The target is a DNA-binding transcriptional regulator of the ArsR family from Methanococcus voltae.

Target sequence: MLKYEKKVEKKRNDEIKDFGELEVEMCQEHPENQVHIQKAIESLPDNEEISEMANYFTALSEPNRLKILFILKNGEYCPCELSSVLKCTKSALSHQLRILRDKNLIKSRKDGKFVYYSIKDSKICEILEKIIKK

Starting binder sequence: SNRVLRAVIDFPRDWNRFRRELDDDDDDDDEDVRAAARAALVRFAFSFFAILLDDEIDSDEAERRIRGIRARFRRFARRWRASQ

Co-folded model of the target and the binder:
Amino acid sequence: MLKYEKKVEKKRNDEIKDFGELEVEMCQEHPENQVHIQKAIESLPDNEEISEMANYFTALSEPNRLKILFILKNGEYCPCELSSVLKCTKSALSHQLRILRDKNLIKSRKDGKFVYYSIKDSKICEILEKIIKK
Amino acid sequence: SNRVLRAVIDFPRDWNRFRRELDDDDDDDDEDVRAAARAALVRFAFSFFAILLDDEIDSDEAERRIRGIRARFRRFARRWRASQ
């Protein structure tokens, strides 16, 4: 999230999300284009950046996943507690927990016969705080 | 508020659906087109987070702008699908 904030500030003057029409006129040469080309290269995403965005957007794209994360922002909870707070079936909860764990957003630990879930990626907490403040 | 919360859910849902469509496309001949689509994905995500992370943008304005991002993203996705 912090690196997205820095990239957002670098590209703030570019509010236009132009995806480019495909018909292009090709330059033969332009000596001063090297600085312009470098700026364009710096604006390109990498695969890790898209993957991080996808993980966070997975967290945001379903109301129950958001609710789970809001609860876990405050501490560790077992599935029984989560199911009771969310008033959902254990099957629906298990599905959502699996998705969140697969995206490395939450983690689990065992304590005797109980399993406890907690936040793994603290950057999601920043996003949740901003949503609350809105 | 519930309106901004819905906007915060709806756009990421559309974004991830399109990203999965782009990843499932097996046509290797159009690497430049796929790269352009990925660049667009990032720019839309930056726009979304710029609104969300800005403490000076209140709930009503955030909801309005995120809905705008979603509308533009849907137009982009339709144009991209039509070009396939």

All structures and changes in binding described here are computational predictions, and none has been checked by experiment.

## Position 12: alanine

Substituting P to A at position 12, in the binder's first helix, is predicted to strengthen binding. Proline lies against the target's F57 and L60; alanine keeps both and adds S61. The binder settles differently, bringing its V8 against the target's L60 and the side chain of its R13 against S61. Alanine probably helps by staying small while restoring the helical backbone hydrogen bond that proline cannot donate. This variant becomes the template.

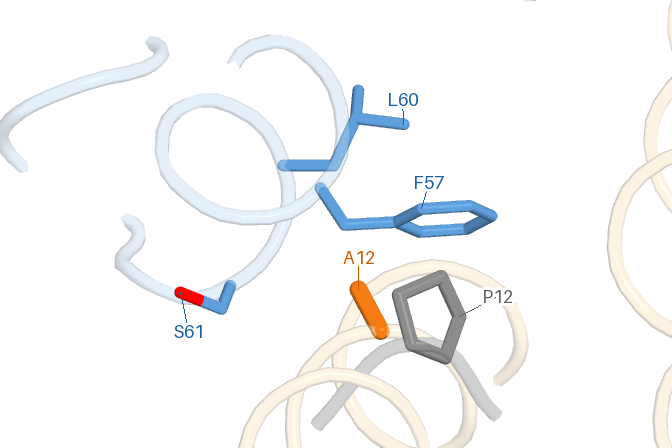
P to A at binder position 12, with the old side chain in gray, the new one in orange, and the target's F57, L60 and S61 in blue. Here and below, any dashes link polar atoms that lie close in one sampled model; the description keeps to bonds found in a majority of the models.

## Position 55: phenylalanine

With D to F at position 55, in a binder loop, the variant ranks worse. Aspartate forms a salt bridge with the target's K130, whereas phenylalanine only grazes K130 and K134. The binder's I9 also loses the target's P63. A negative charge likely suits these lysines better than a poorly buried ring, and D55 stays.

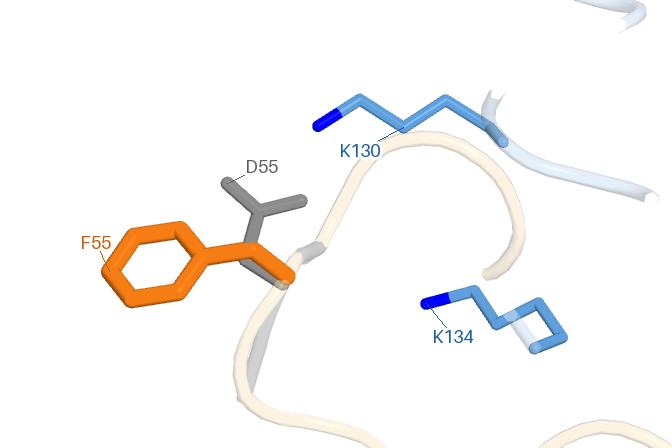
D to F at binder position 55, near the target's K130 and K134.

## Position 12: glutamine

Changing A to Q at position 12 is predicted to weaken binding sharply. Alanine nestles against the target's F57, L60 and S61, but with glutamine the binder cannot be placed reliably, so there are no new contacts to interpret. Presumably the site has too little room for a long polar side chain. The template keeps alanine.

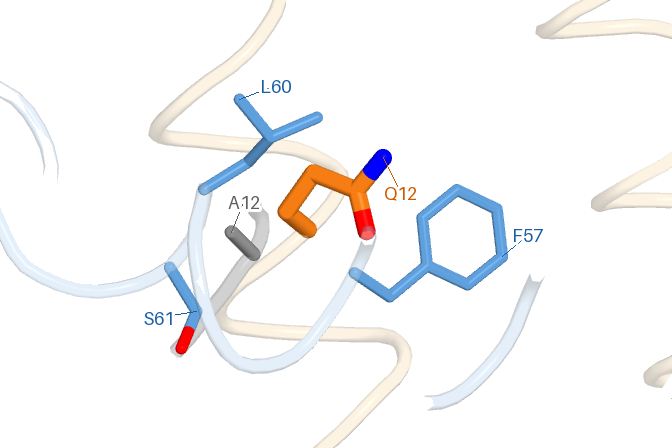
A to Q at binder position 12, with the target's F57, L60 and S61.

## Position 42: isoleucine

The substitution V to I at position 42, in the binder's second helix, leaves the ranking about the same. Valine touches the target's P45, I50 and M53. Isoleucine keeps P45 and I50 but loses M53 as the binder repositions. The extra carbon appears to offer no advantage, and valine is retained.

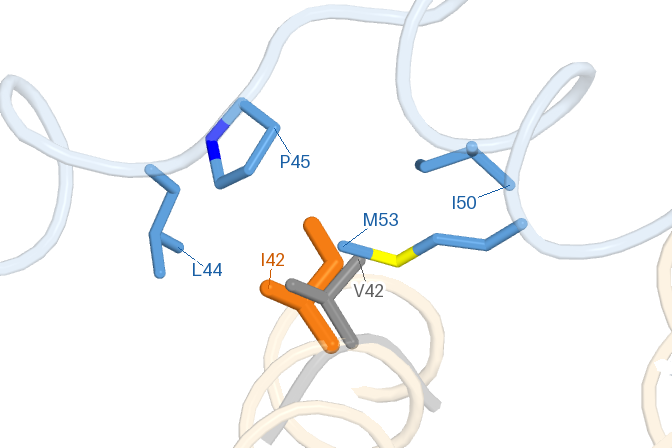
V to I at binder position 42, with the target's L44, P45, I50 and M53.

## Position 19: alanine

Predicted binding hardly changes with R to A at position 19, in the first helix. Arginine rests against the target's I50 and A54, while alanine makes no consistent contact and the binder moves. Those contacts seem dispensable, perhaps because arginine's charge has no partner there. The template is unchanged.

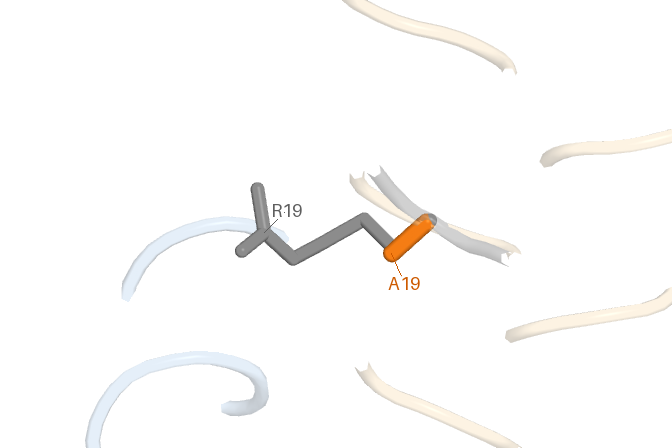
R to A at binder position 19, with no target residue near enough to show.

## Position 52: asparagine

The modelled interface deteriorates with L to N at position 52, in the second helix. Leucine makes a hydrophobic contact with the target's I131; asparagine gives this up, though its backbone hydrogen-bonds to K134. As the binder shifts, its V42 loses the target's M53 and its I57 loses a backbone hydrogen bond to K134. A short polar amide probably cannot reproduce leucine's fit against I131. Leucine stays.

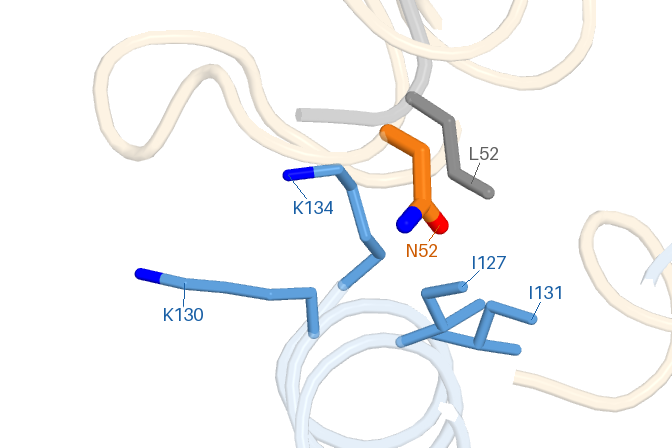
L to N at binder position 52, with the target's I127, K130, I131 and K134.

## Position 9: phenylalanine

Substituting I to F at position 9, in the first helix, is predicted to weaken binding. Isoleucine contacts the target's P63 and L66, whereas the ring lies along S61, E62 and P63. The binder is displaced, and its R13 and N16 lose their hydrogen bonds to the target backbone at S61 and F57, respectively.

There are gains too: binder S59 meets target K134, and binder R79 forms a salt bridge with target D18. These apparently do not make up for disturbing the first helix, and the template keeps I9.

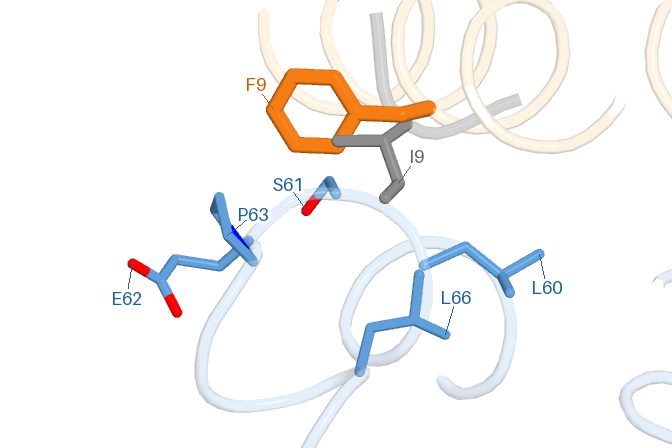
I to F at binder position 9, with the target's L60, S61, E62, P63 and L66.

## Position 45: glycine

With A to G at position 45, in the second helix, the modelled interface improves. Alanine's methyl group sits against the target's M53 and F57, which glycine only brushes. The binder adjusts its position, and its I9 loses the target's P63. These losses do not explain the improvement. Glycine usually destabilizes a helix, but here removing the methyl may let the surrounding side chains settle more comfortably. G45 is carried into the template.

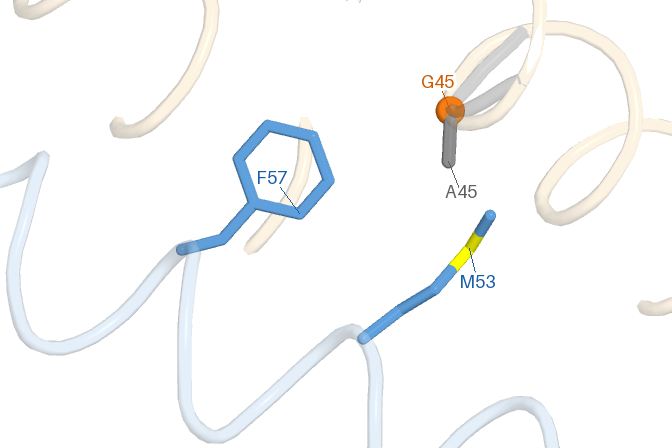
A to G at binder position 45, with the target's M53 and F57.

## Position 12: tryptophan

A variant with A to W at position 12 ranks far worse. Alanine's close fit against the target's F57, L60 and S61 gives way to a complex with no dependable arrangement. Since polar glutamine and aromatic tryptophan both do so poorly, size is the likely common cause. A12 remains.

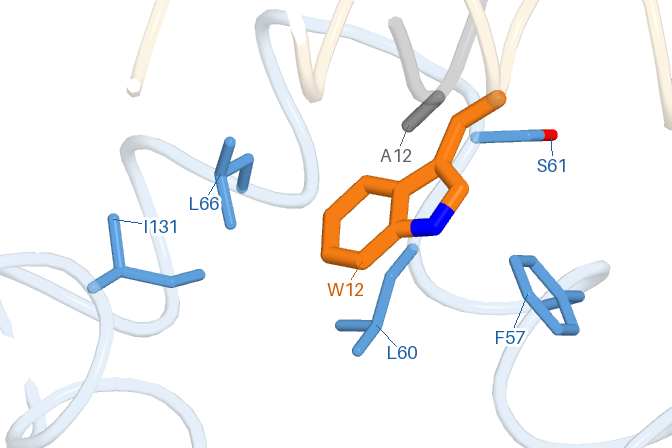
A to W at binder position 12, with the target's F57, L60, S61, L66 and I131.

## Position 38: glutamate

Changing R to E at position 38, in the second helix, has little effect on predicted binding. Both side chains touch the target's I50, although the binder sits differently. Tolerance of a charge reversal suggests that the contact relies on the carbon stem the two residues share. The template keeps arginine.

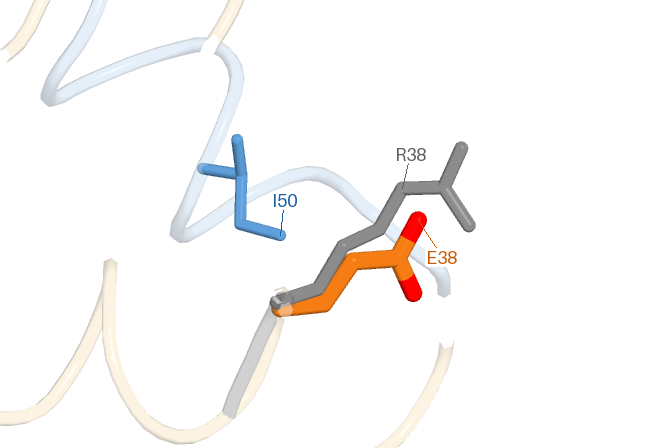
R to E at binder position 38, beside the target's I50.

## Position 33: asparagine

The variant with V to N at position 33, early in the second helix, ranks about level with the template. Valine touches the target's D18, and asparagine finds no lasting partner. A nonpolar side chain against a charged one probably contributes little to begin with. The substitution is not kept.

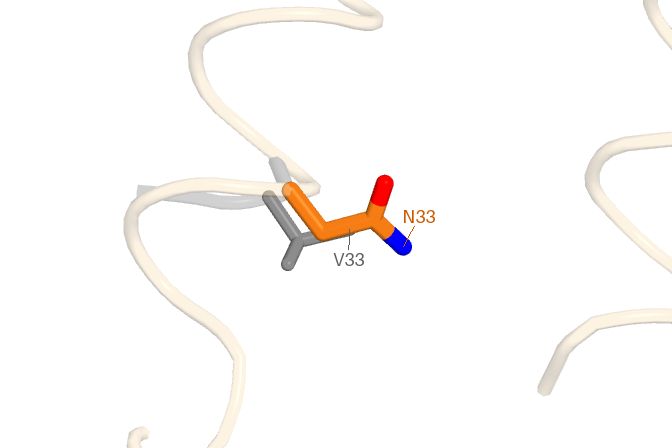
V to N at binder position 33, with no target residue within drawing range.

## Position 33: alanine

Substituting V to A at position 33 also leaves the modelled interface about as good as before. Alanine, like asparagine, gives up the contact with the target's D18. Two chemically different replacements now suggest that this contact is incidental. Valine stays in the template.

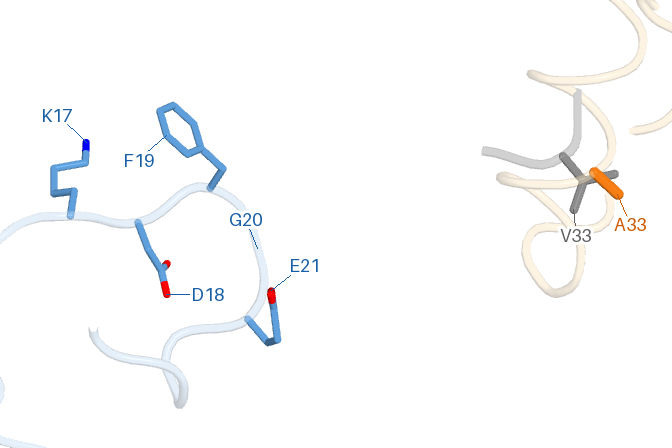
V to A at binder position 33, with target residues K17 through E21.

## Position 15: glutamine

With W to Q at position 15, in the first helix, the ranking barely moves. Tryptophan spans the target's M53, A54 and F57, while glutamine reaches only F57. The binder reseats itself: its N16 hydrogen-bonds to target S61, its F46 meets target P45 and its F49 meets target Y56, while its R38 leaves target I50. The new contacts may offset the missing ring, so an even result need not mean that tryptophan is idle. W15 is retained.

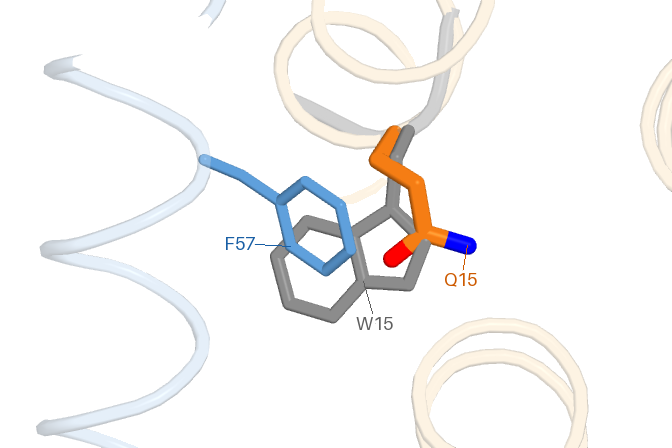
W to Q at binder position 15, beside the target's F57.

## Position 42: alanine

The substitution V to A at position 42 is predicted to leave binding essentially unchanged. In the current template valine touches the target's P45 and I50, and alanine keeps only P45. With larger and smaller side chains both tolerated, this site appears undemanding about size. The template keeps valine.

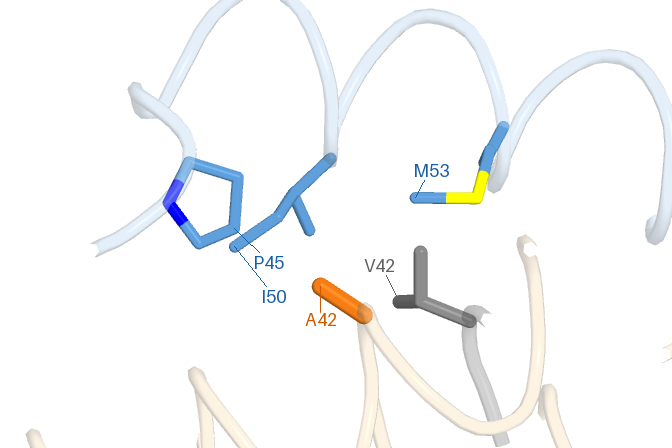
V to A at binder position 42, with the target's P45, I50 and M53.

## Position 52: methionine

Changing L to M at position 52 gives a variant that ranks worse. Methionine preserves leucine's contact with the target's I131 and adds K134, and the binder's I9 regains the target's P63. The contacts therefore do not account for the decline. Together with asparagine, the result suggests that leucine's branched, nonpolar shape matters, and that a more flexible hydrophobic chain is not enough. L52 stays.

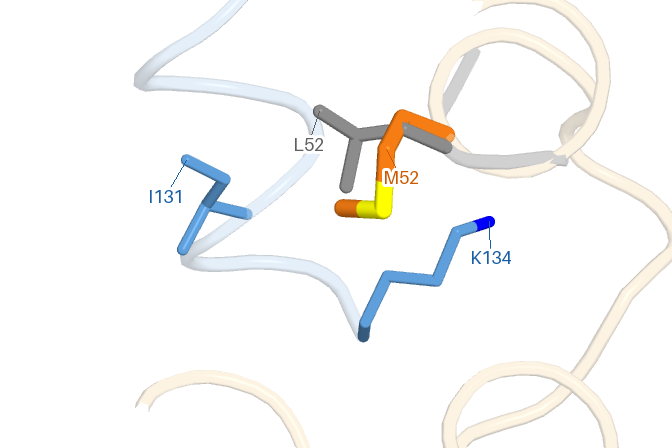
L to M at binder position 52, with the target's I131 and K134.

## Position 46: leucine

Predicted binding holds roughly steady with F to L at position 46, in the second helix. Phenylalanine lies against the target's M53; leucine does too, and also touches the target's Y4 as the binder moves. An aromatic ring thus seems unnecessary here. The substitution is not carried forward.

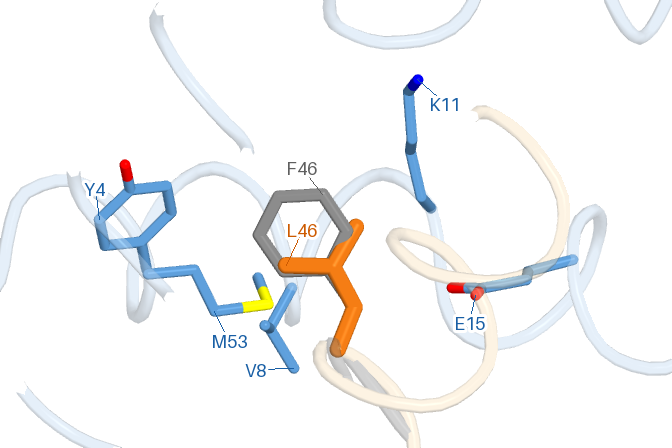
F to L at binder position 46, with the target's Y4, V8, K11, E15 and M53.

## Position 46: arginine

Substituting F to R at position 46 is predicted to strengthen binding. Arginine keeps the contact with the target's M53 and adds a salt bridge to E49, which the binder's V42 now touches as well. Its long stem can cover a nonpolar surface while its tip pairs with an acid. Neither phenylalanine nor leucine can form that pair, so it is the likely source of the gain. This variant becomes the template.

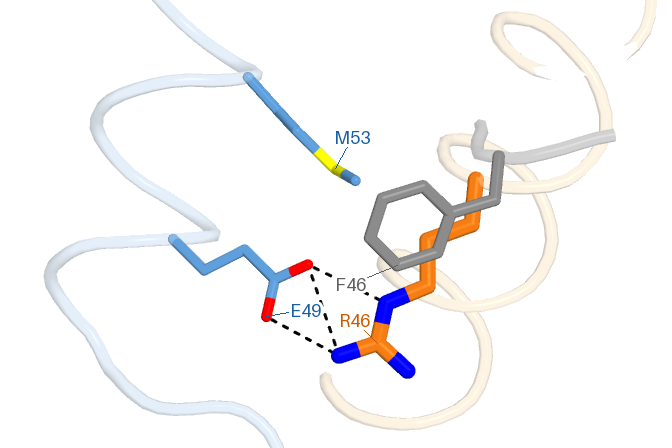
F to R at binder position 46, with the target's E49 and M53.

## Position 31: threonine

The ranking is much the same after E to T at position 31, near the start of the second helix. Neither residue contacts the target consistently, which probably explains the indifference. Elsewhere, the binder's R19 picks up the target's I50 without evident benefit. E31 is kept.

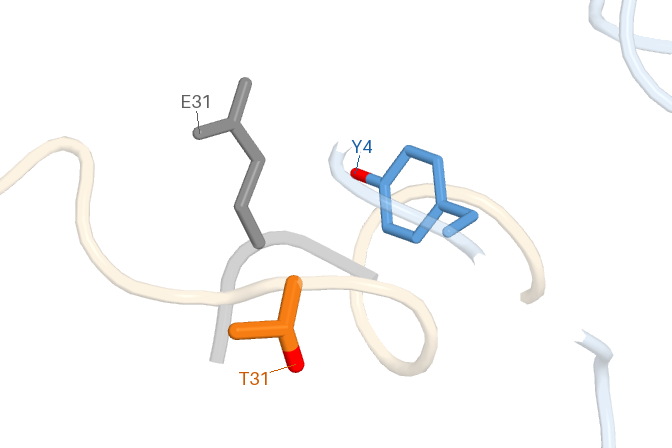
E to T at binder position 31, with the target's Y4.

## The resulting design

The best design combines P to A at position 12, A to G at position 45 and F to R at position 46. It ranks far better than the starting binder, and its interface is predicted with confidence.

Final binder sequence: SNRVLRAVIDFARDWNRFRRELDDDDDDDDEDVRAAARAALVRFGRSFFAILLDDEIDSDEAERRIRGIRARFRRFARRWRASQ

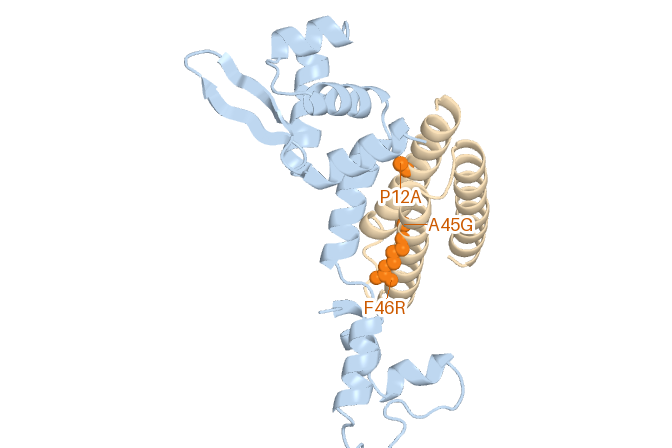
The whole final complex, with the target in pale blue, the binder in pale orange and the substituted side chains as orange spheres.

## What this target wants from a binder

The predictions favor nonpolar coverage of the target's helical surface around M53, F57 and L60, with charge pairs alongside it. The binder's F11, W15, F48 and F49 gather around target F57, while its R13 and N16 hydrogen-bond to the target backbone at S61 and F57. Of these binder residues only W15 is varied, and it proves replaceable by glutamine, so the importance of the others is inferred from the structure.

Where the helices meet closely, small side chains are favored: alanine at binder position 12 and glycine at 45. Isoleucine is preferred over phenylalanine at 9, near target L66, and leucine over asparagine or methionine at 52, against target I131. The favored charges are arginine at 46, reaching across target M53 to E49, and aspartate at 55, which pairs with target K130 and K133 in the final model. Nearby, the binder's backbone hydrogen-bonds to target K134.

Binder positions 19, 31, 33, 38 and 42 tolerate the substitutions tried, with no predicted gain. The models argue most strongly against bulk at position 12, and also against a ring at 9, replacing leucine at 52, or trading the charge at 55 for a hydrophobic group.